The target is an HxlR family transcriptional regulator from Sphingobacterium sp. Ag1; the sequence shown may be one domain of it.

Target: MVSDFLFVLNGKWKLPILISLRFENKRFSEISKSIPGITERMLSKELRFLELNNLIKRTIYGNYPVRIEYEITEHGKTLDLVLLELKKWAQKHGEILFDSDC

Starting nanobody, numbered straight along the chain rather than by an antibody scheme: QVKLQESGGGLVQPGESLTLSCAVSVRSESISFMGWYRQAPGKQREMVASIDDYGTIKYLDSVKGRFTVSRDNTKNTVKLQMNSLKPEDTAIYYCNALVMEGGENIDYWGQGTQVTVSS

A model of the two together, with the target as the first chain:
């Protein structure tokens, strides 16, 4: 259902996070820095939500050095064209409405 | 300053048990992952047991059923109960923690504690 899909991607942060991961940001700090205004607490919550919905995965690489990385799943990648077109539309929309501060 | 301190290593006979303990000096910062690693002479460091902030526990296949990892979040301590020790478990055992500091997971390591199981 399209409505179920939109429910999973609703809110302020989920789409920016997915877009950030498509620009090869992998670590928590990289994702956080790419999204103005997101807090550490909110990013942690949203990453967990996206993981539970199988749109991203968290991998702990146990080799030295130990690190945590996030990436889009194969299921999440099925959104690639949708995310790209949304980003393009949002950029054009923002340019049109920039002086009105939507 | 984050510091990790291992304790509990030593020399034992095959079939005996040891408990390793690692204290992590953080206040209330999030510890995203804690693990026990070991390195035998001439071998690469390998993960033995781990527990993350979701509660997921993993073990090296050769220690499953013999080793148990546990975490005490109130004391920021991770323990490794090692039962039925074998000579092949001889190694330096290292504690590792990933600590979330300022939005970044930073890995910290202890100095290591020797475990020797006589043959």
């Amino acid at each position: 259902m399209v409505s179920d899909f939109l429910f999973v991607l609703n809110g302020k942060w989920k789409l920016p996070i997915l877009i950030s991961l498509r620009f090869e940001n992998k670590r928590f700090s990289e994702i956080s820095k790419s999204i103005p205004g997101i807090t550490e607490r909110m990013l942690s919550k949203e990453l967990r939500f996206l993981e539970l919905n199988n749109l991203i995965k968290r991998t702990i690489y146990g080799n030295y050095p130990v690190r945590i990385e996030y990436e889009i799943t194969e299921h999440g990648k099925t959104l690639d064209l949708v995310l790209l077109e949304l980003k393009k539309w949002a950029q054009k929309h923002g340019e049109i409405l920039f002086d009105s501060d939507c | 300053q984050v510091k990790l301190q291992e304790s509990g290593g030593g020399l034992v006979q095959p079939g005996e048990s040891l408990t390793l303990s690692c204290a992590v000096s953080v206040r209330s910062e999030s510890i995203s992952f804690m693990g026990w690693y070991r390195q035998a002479p001439g071998k690469q460091r390998e993960m033995v047991a781990s527990i993350d902030d979701y509660g997921t526990i993993k073990y090296l296949d050769s220690v499953k059923g013999r080793f148990t990892v546990s975490r005490d979040n109130t004391k920021n301590t991770v323990k490794l109960q090692m039962n039925s020790l074998k000579p092949e478990d001889t190694a330096i055992y290292y504690c590792n923690a990933l600590v979330m500091e300022g939005g970044e997971n930073i890995d910290y390591w202890g100095q290591g504690t020797q475990v020797t199981v006589s043959s």

Every structure here is a computed model, and every verdict on binding is read from those models, not measured at the bench.

The first variant is E104G, in CDR3. Relative to the starting design, it makes the nanobody a poorer predicted binder of the target. In the baseline, the E104 side chain packs against the target's S29, in a helix. Glycine has no side chain to put there, and the model does not settle on a placement for it. The likely cost is simply the lost contact with S29. The baseline remains the starting design.

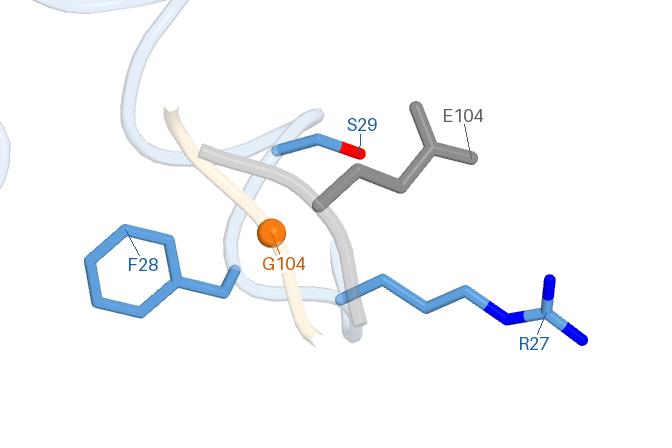
Close-up of E104G, with the old side chain in gray, the new one in orange and the target's R27, F28 and S29 in blue. In every panel, a dashed line is a polar contact in that particular model; only those that persist from model to model count as bonds in the text.

Next comes Y54F, in CDR2. This edit renders the binder less sticky toward the target, by prediction. The baseline's Y54 packs on the target's R48, E51 and R58 and also hydrogen-bonds to E51. Phenylalanine keeps the aromatic ring but drops the hydroxyl, so its side chain can no longer make that hydrogen bond, which probably explains much of the loss. The model is also unsure where F54 sits. The starting design stays the baseline.

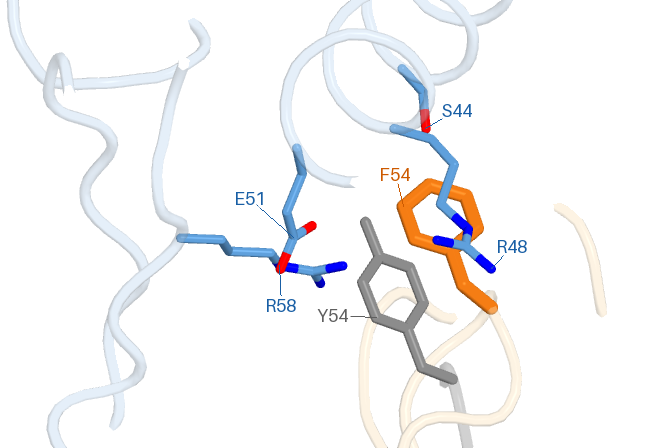
Close-up of Y54F beside the target's S44, R48, E51 and R58.

The same position is tried again with Y54Q. Applied to this binder, the edit is predicted to be strongly detrimental to binding. Y54 offers both a ring and a polar group to the target's R48, E51 and R58. Glutamine is the reverse of phenylalanine: it can hydrogen-bond but has no ring. No reliable position emerges for it. The missing aromatic surface is a plausible reason for the large drop. The baseline is unchanged.

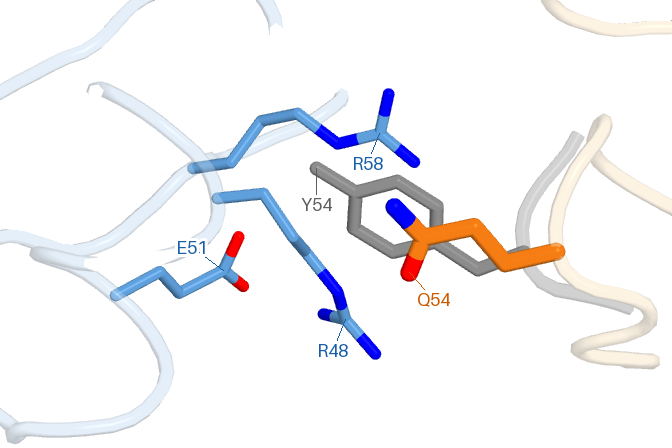
Close-up of Y54Q, laid onto the earlier design's pose, with the target's R48, E51 and R58.

The next variant pairs a CDR2 edit with a CDR3 edit, Y54H+E104N. With both in place, the binder is expected to bind the target less readily. In the baseline, Y54 packs on the target's R48, E51 and R58 and hydrogen-bonds to E51, while E104 packs on S29. Neither replacement is placed with any certainty. Histidine is a smaller ring than tyrosine, and asparagine is shorter than glutamate, so reduced reach at both sites may contribute. The pair can't be split into separate effects. The starting design carries on.

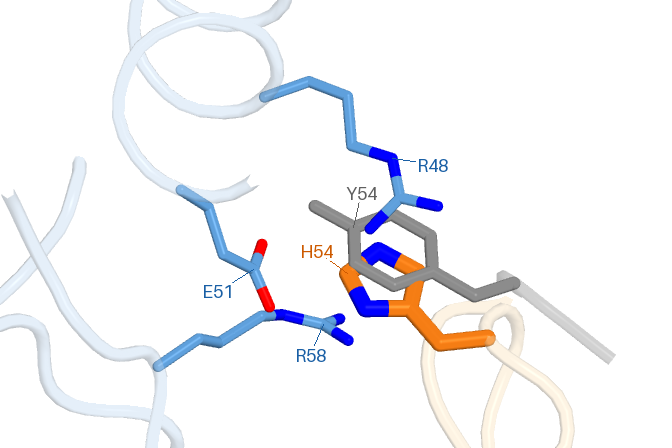
Close-up of Y54H with the target's R48, E51 and R58.

Now L98F, in CDR3. Set against the baseline, this variant is much worse in the predictions. L98 packs on the target's V66, R67 and I68, a largely greasy patch. Phenylalanine is just as willing to sit against greasy neighbors, so hydrophobicity alone is not the issue; its greater bulk may be what the site can't accommodate. The model gives no dependable pose for F98. The baseline stays put.

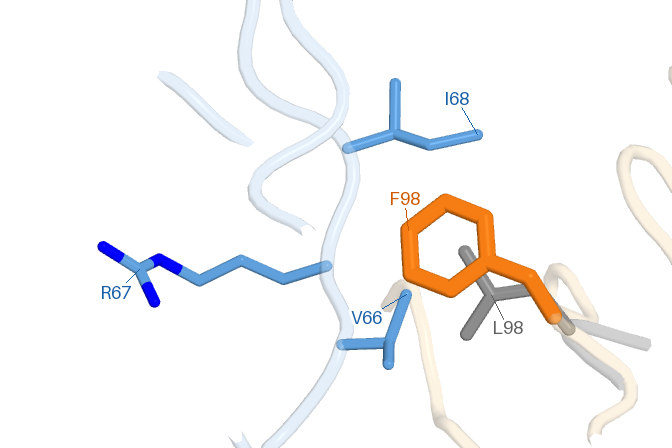
Close-up of L98F, laid onto the earlier design's pose, with the target's V66, R67 and I68.

S32K moves to CDR1. What this variant does to predicted binding, relative to the baseline, is improve it. S32 has only a marginal contact with the target's I68, whereas K32 packs against it. Lysine's long hydrocarbon stretch can cover a greasy residue that a short serine can't, which likely helps. There is a price elsewhere: the binder's Y37 and W109, both framework residues, lose their packing on the target's V66. S32K is carried forward as the new baseline.

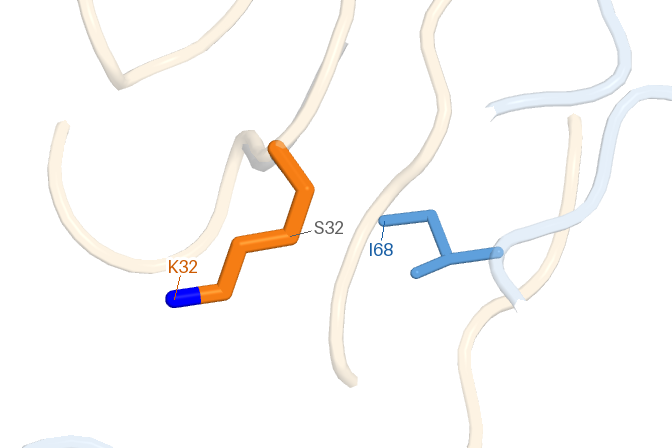
Close-up of S32K beside the target's I68.

On that baseline, the next variant is Y54W+N105I, joining CDR2 and CDR3 edits. It comes out as a poorer predicted binder than the baseline. W54 still packs on the target's R48, E51 and R58 and adds L47, but the hydrogen bond to E51 is gone. I105 packs on F28 and I68, where N105 made only faint contact. Y37 and W109 regain V66, while K32 loses I68. More packing does not rescue the design, perhaps because the lost polar contact matters more. The edits aren't separated here, and the baseline keeps S32K alone.

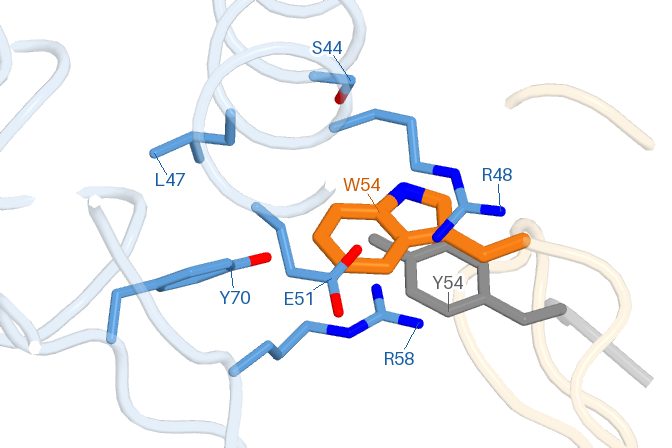
Close-up of Y54W with the target's S44, L47, R48, E51, R58 and Y70.

F33W, in CDR1, swaps one aromatic residue for a larger one. The binder becomes less sticky toward the target, according to the prediction. F33 packs on the target's I60 and V66, and W33 packs on the same two residues. The listed contacts therefore don't explain the decline. Tryptophan's extra size could strain the fit, but that is only a guess. The baseline is still the S32K design.

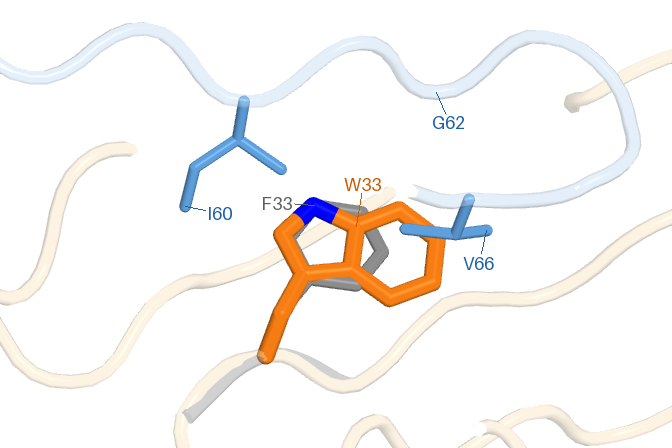
Close-up of F33W with the target's I60, G62 and V66.

M100F is an edit in CDR3. Applied to this binder, it is predicted to be beneficial for binding the target. Both M100 and F100 pack on the target's F28, so the partner is unchanged, but the new side chain brings an aromatic ring to an aromatic neighbor, which may suit it better. Nearby residues gain too: the E104 side chain hydrogen-bonds to the backbone of S29, and D107 both packs on V66 and hydrogen-bonds to its backbone. M100F joins S32K in the baseline.

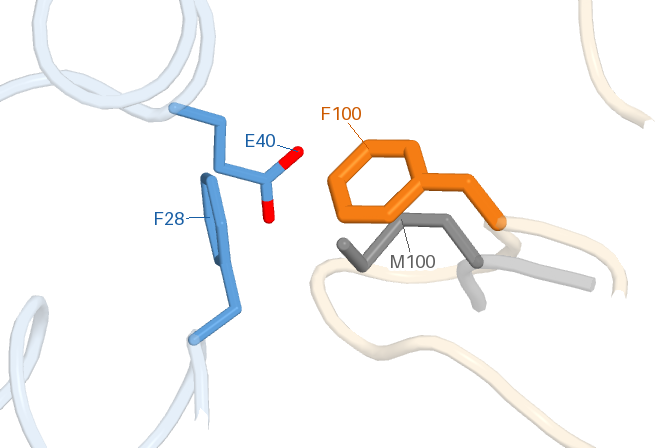
Close-up of M100F with the target's F28 and E40.

Y54W now returns without a partner edit. The binder is expected to bind the target less readily than the baseline does. Y54 here packs on the target's R48, E51 and R58 and hydrogen-bonds to R48 and E51. W54 keeps all of the packing and neither hydrogen bond. Elsewhere, N96 stops packing on V66, and E104 and D107 lose their hydrogen bonds to the backbones of S29 and V66. The tyrosine's polar contacts seem to be worth more than tryptophan's larger surface. The baseline keeps Y54.

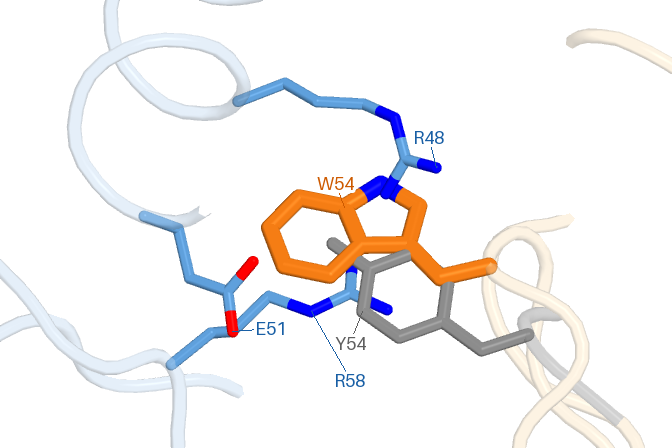
Close-up of Y54W, made alone, with the target's R48, E51 and R58.

The next variant, D53E+G103R, touches CDR2 and CDR3. Measured against the baseline, it is predicted to be far worse. D53 forms a salt bridge with the target's R58, and the backbone of G103 hydrogen-bonds to E40. Glutamate preserves D53's negative charge but is longer; arginine replaces the smallest residue with one of the largest. Neither is confidently placed. The bulk added at 103 is one possible cause, though the pair hides each edit's share. The baseline is untouched.

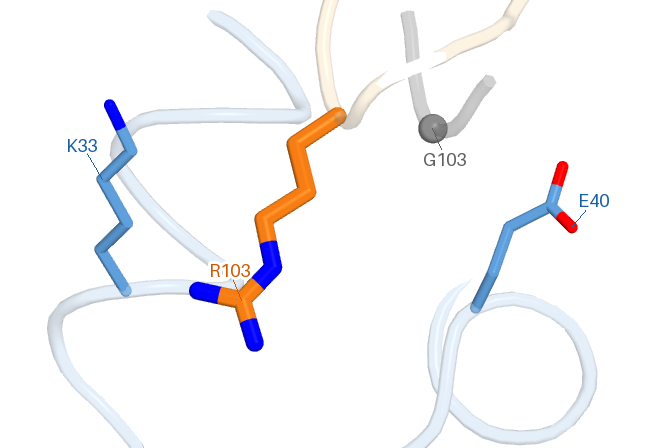
Close-up of G103R with the target's K33 and E40.

F33I+F100P replaces two aromatic residues, one in CDR1 and one in CDR3. Its effect on predicted binding, relative to the baseline, is to reduce it sharply. F33 packs on the target's I60 and V66, and F100 on F28. Isoleucine is greasy but not aromatic, and proline is smaller and stiffens the backbone. The model commits to neither new side chain. Losing both rings at once is a reasonable suspect, but nothing here says which loss dominates. The baseline holds.

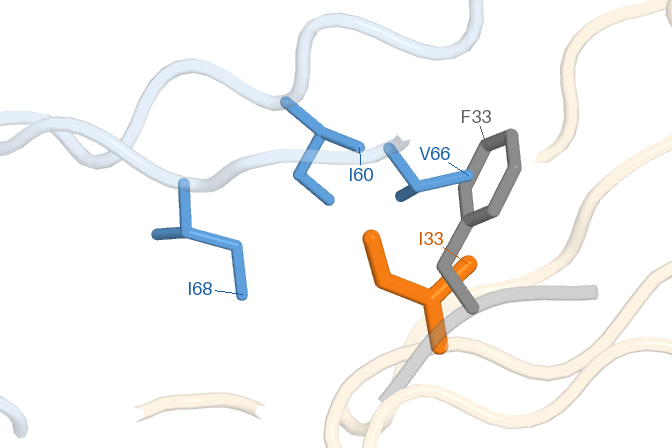
Close-up of F33I with the target's I60, V66 and I68.

Y54V+E104R again combines CDR2 and CDR3. Relative to the baseline, the pair makes a much poorer predicted binder. Y54 packs on the target's R48, E51 and R58 and hydrogen-bonds to the first two. E104 packs on R27 and S29 and hydrogen-bonds to S29, including its backbone. Neither V54 nor R104 gets a trustworthy pose. Valine can't replace tyrosine's polar contacts, and arginine puts positive charge near the positively charged R27; either could hurt. The baseline is as before.

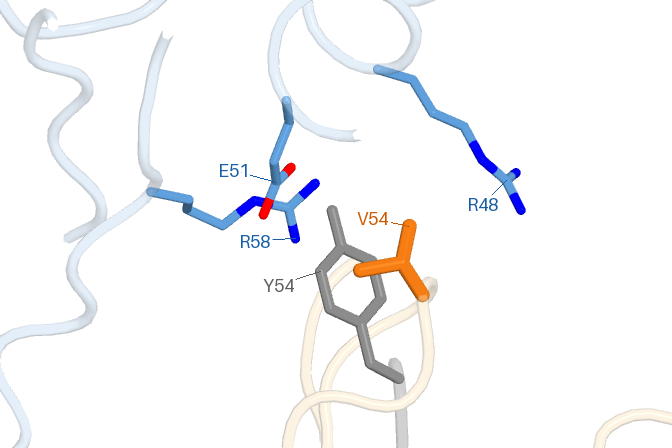
Close-up of Y54V with the target's R48, E51 and R58.

E104D+D107S places two edits in CDR3. Together they render the binder stickier toward the target, in the model's estimate. E104 packs on the target's R27 and S29 and hydrogen-bonds to S29. D104 keeps those contacts, adds a salt bridge with R27, and also packs on F28 and hydrogen-bonds to its backbone. S107 still packs on V66 but loses D107's hydrogen bond to that residue's backbone. The backbone of N105 gains a hydrogen bond to R27. The new charge pairing may drive the gain, though the edits were not tested apart. Both enter the baseline.

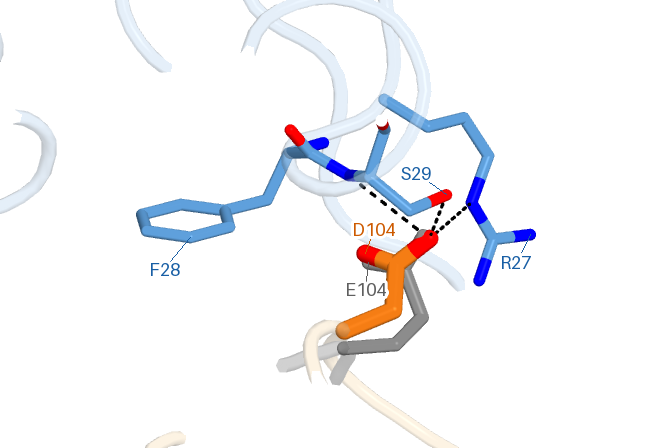
Close-up of E104D with the target's R27, F28 and S29.

At position 100 in CDR3, F100W is tried next. Applied to this binder, it is predicted to be severely detrimental to binding. F100 packs on the target's F28 and E40, and so does W100. What changes is next door: D104 loses its packing on F28 and its hydrogen bonds to the backbones of F28 and S29. The bulkier tryptophan may disturb its neighbor's fit. The baseline keeps F100.

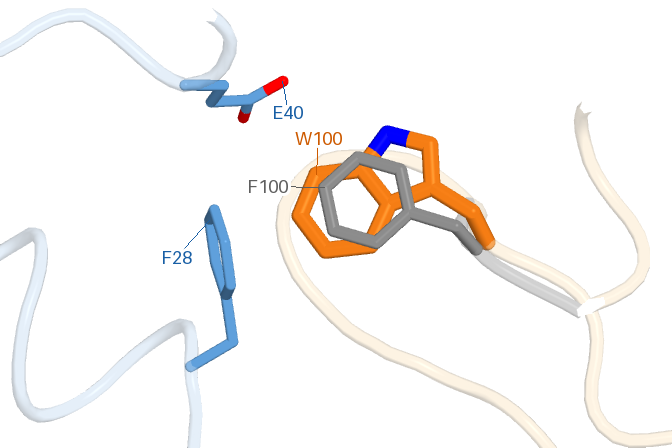
Close-up of F100W with the target's F28 and E40.

Y54S takes the CDR2 tyrosine down to a small polar residue. The binder is now predicted to bind the target less readily. Y54 packs on the target's R48, E51 and R58 and hydrogen-bonds to R48 and E51; S54 makes no steady contact with the target. D52 also loses its salt bridge with R58. Serine has a hydroxyl, as tyrosine does, but is probably too short to use it here. The baseline does not change.

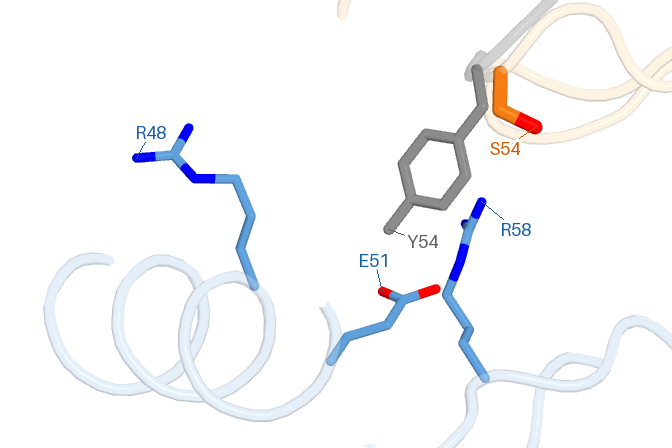
Close-up of Y54S with the target's R48, E51 and R58.

D52Y+Y54L changes two CDR2 residues. Compared with the baseline, this variant is worse in the predictions. D52 forms a salt bridge with the target's R58 and packs on I60; Y52 keeps the packing but can't supply the negative charge. Y54's packing on R48, E51 and R58 and its hydrogen bonds to R48 and E51 disappear, and L54 finds no steady contact. Lost polar and charged contacts fit the result, but the two edits share the blame. The baseline stands.

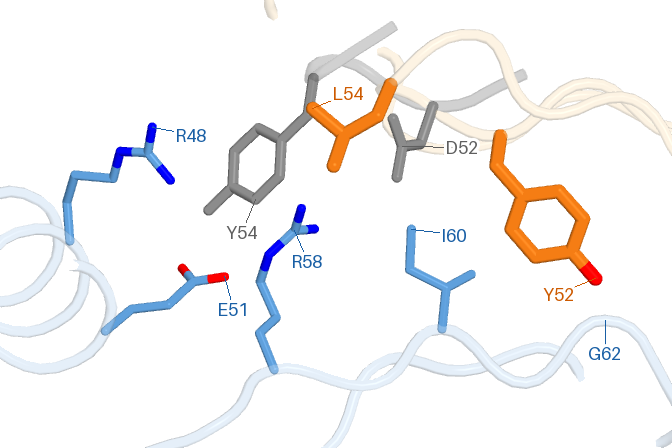
Close-up of D52Y+Y54L with the target's R48, E51, R58, I60 and G62.

The overall best is therefore the design carrying S32K, M100F, E104D and D107S, predicted to bind far better than the start, with moderate confidence in its modelled interface.

Final design: QVKLQESGGGLVQPGESLTLSCAVSVRSESIKFMGWYRQAPGKQREMVASIDDYGTIKYLDSVKGRFTVSRDNTKNTVKLQMNSLKPEDTAIYYCNALVFEGGDNISYWGQGTQVTVSS

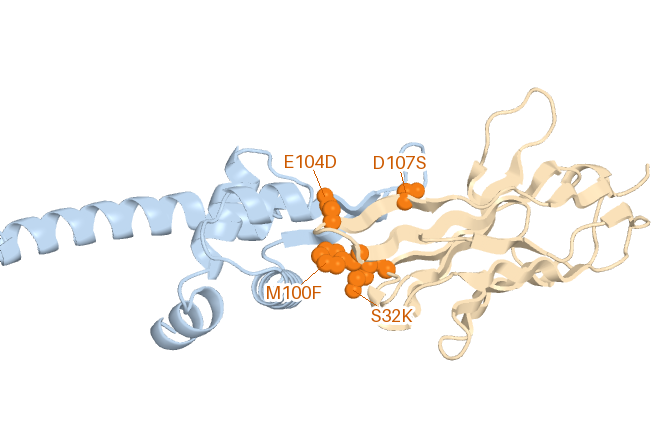
The whole final complex, with the target in pale blue, the binder in pale orange and the side chains that differ from the start as orange spheres.

What does this target want from a binder? The predictions favor a tyrosine at 54 most consistently. It packs on the target's R48, E51 and R58 while hydrogen-bonding as well, and no replacement matches it. Phenylalanine, tryptophan, glutamine and serine all fall short on their own; histidine, valine and leucine do so only in company. Keep the ring and the hydroxyl together.

Around the target's I60, V66 and I68, the predictions favor greasy side chains of the right size: phenylalanine at 33 and leucine at 98. Going larger at either is predicted to hurt. At 32, lysine's long chain does better against I68 than serine. At 100, facing F28, phenylalanine beats methionine, while tryptophan looks much too big; proline fails there only alongside F33I.

Near the target's R27 and S29, position 104 seems to want a short acidic side chain. Glycine loses out alone, and asparagine and arginine only in pairs. Aspartate's advantage arrives together with D107S, so its share is uncertain. Acidic residues at 52 and 53 suit the target's R58, and a small glycine at 103 may matter, but these were changed only in pairs, so treat them as sensible defaults rather than settled rules.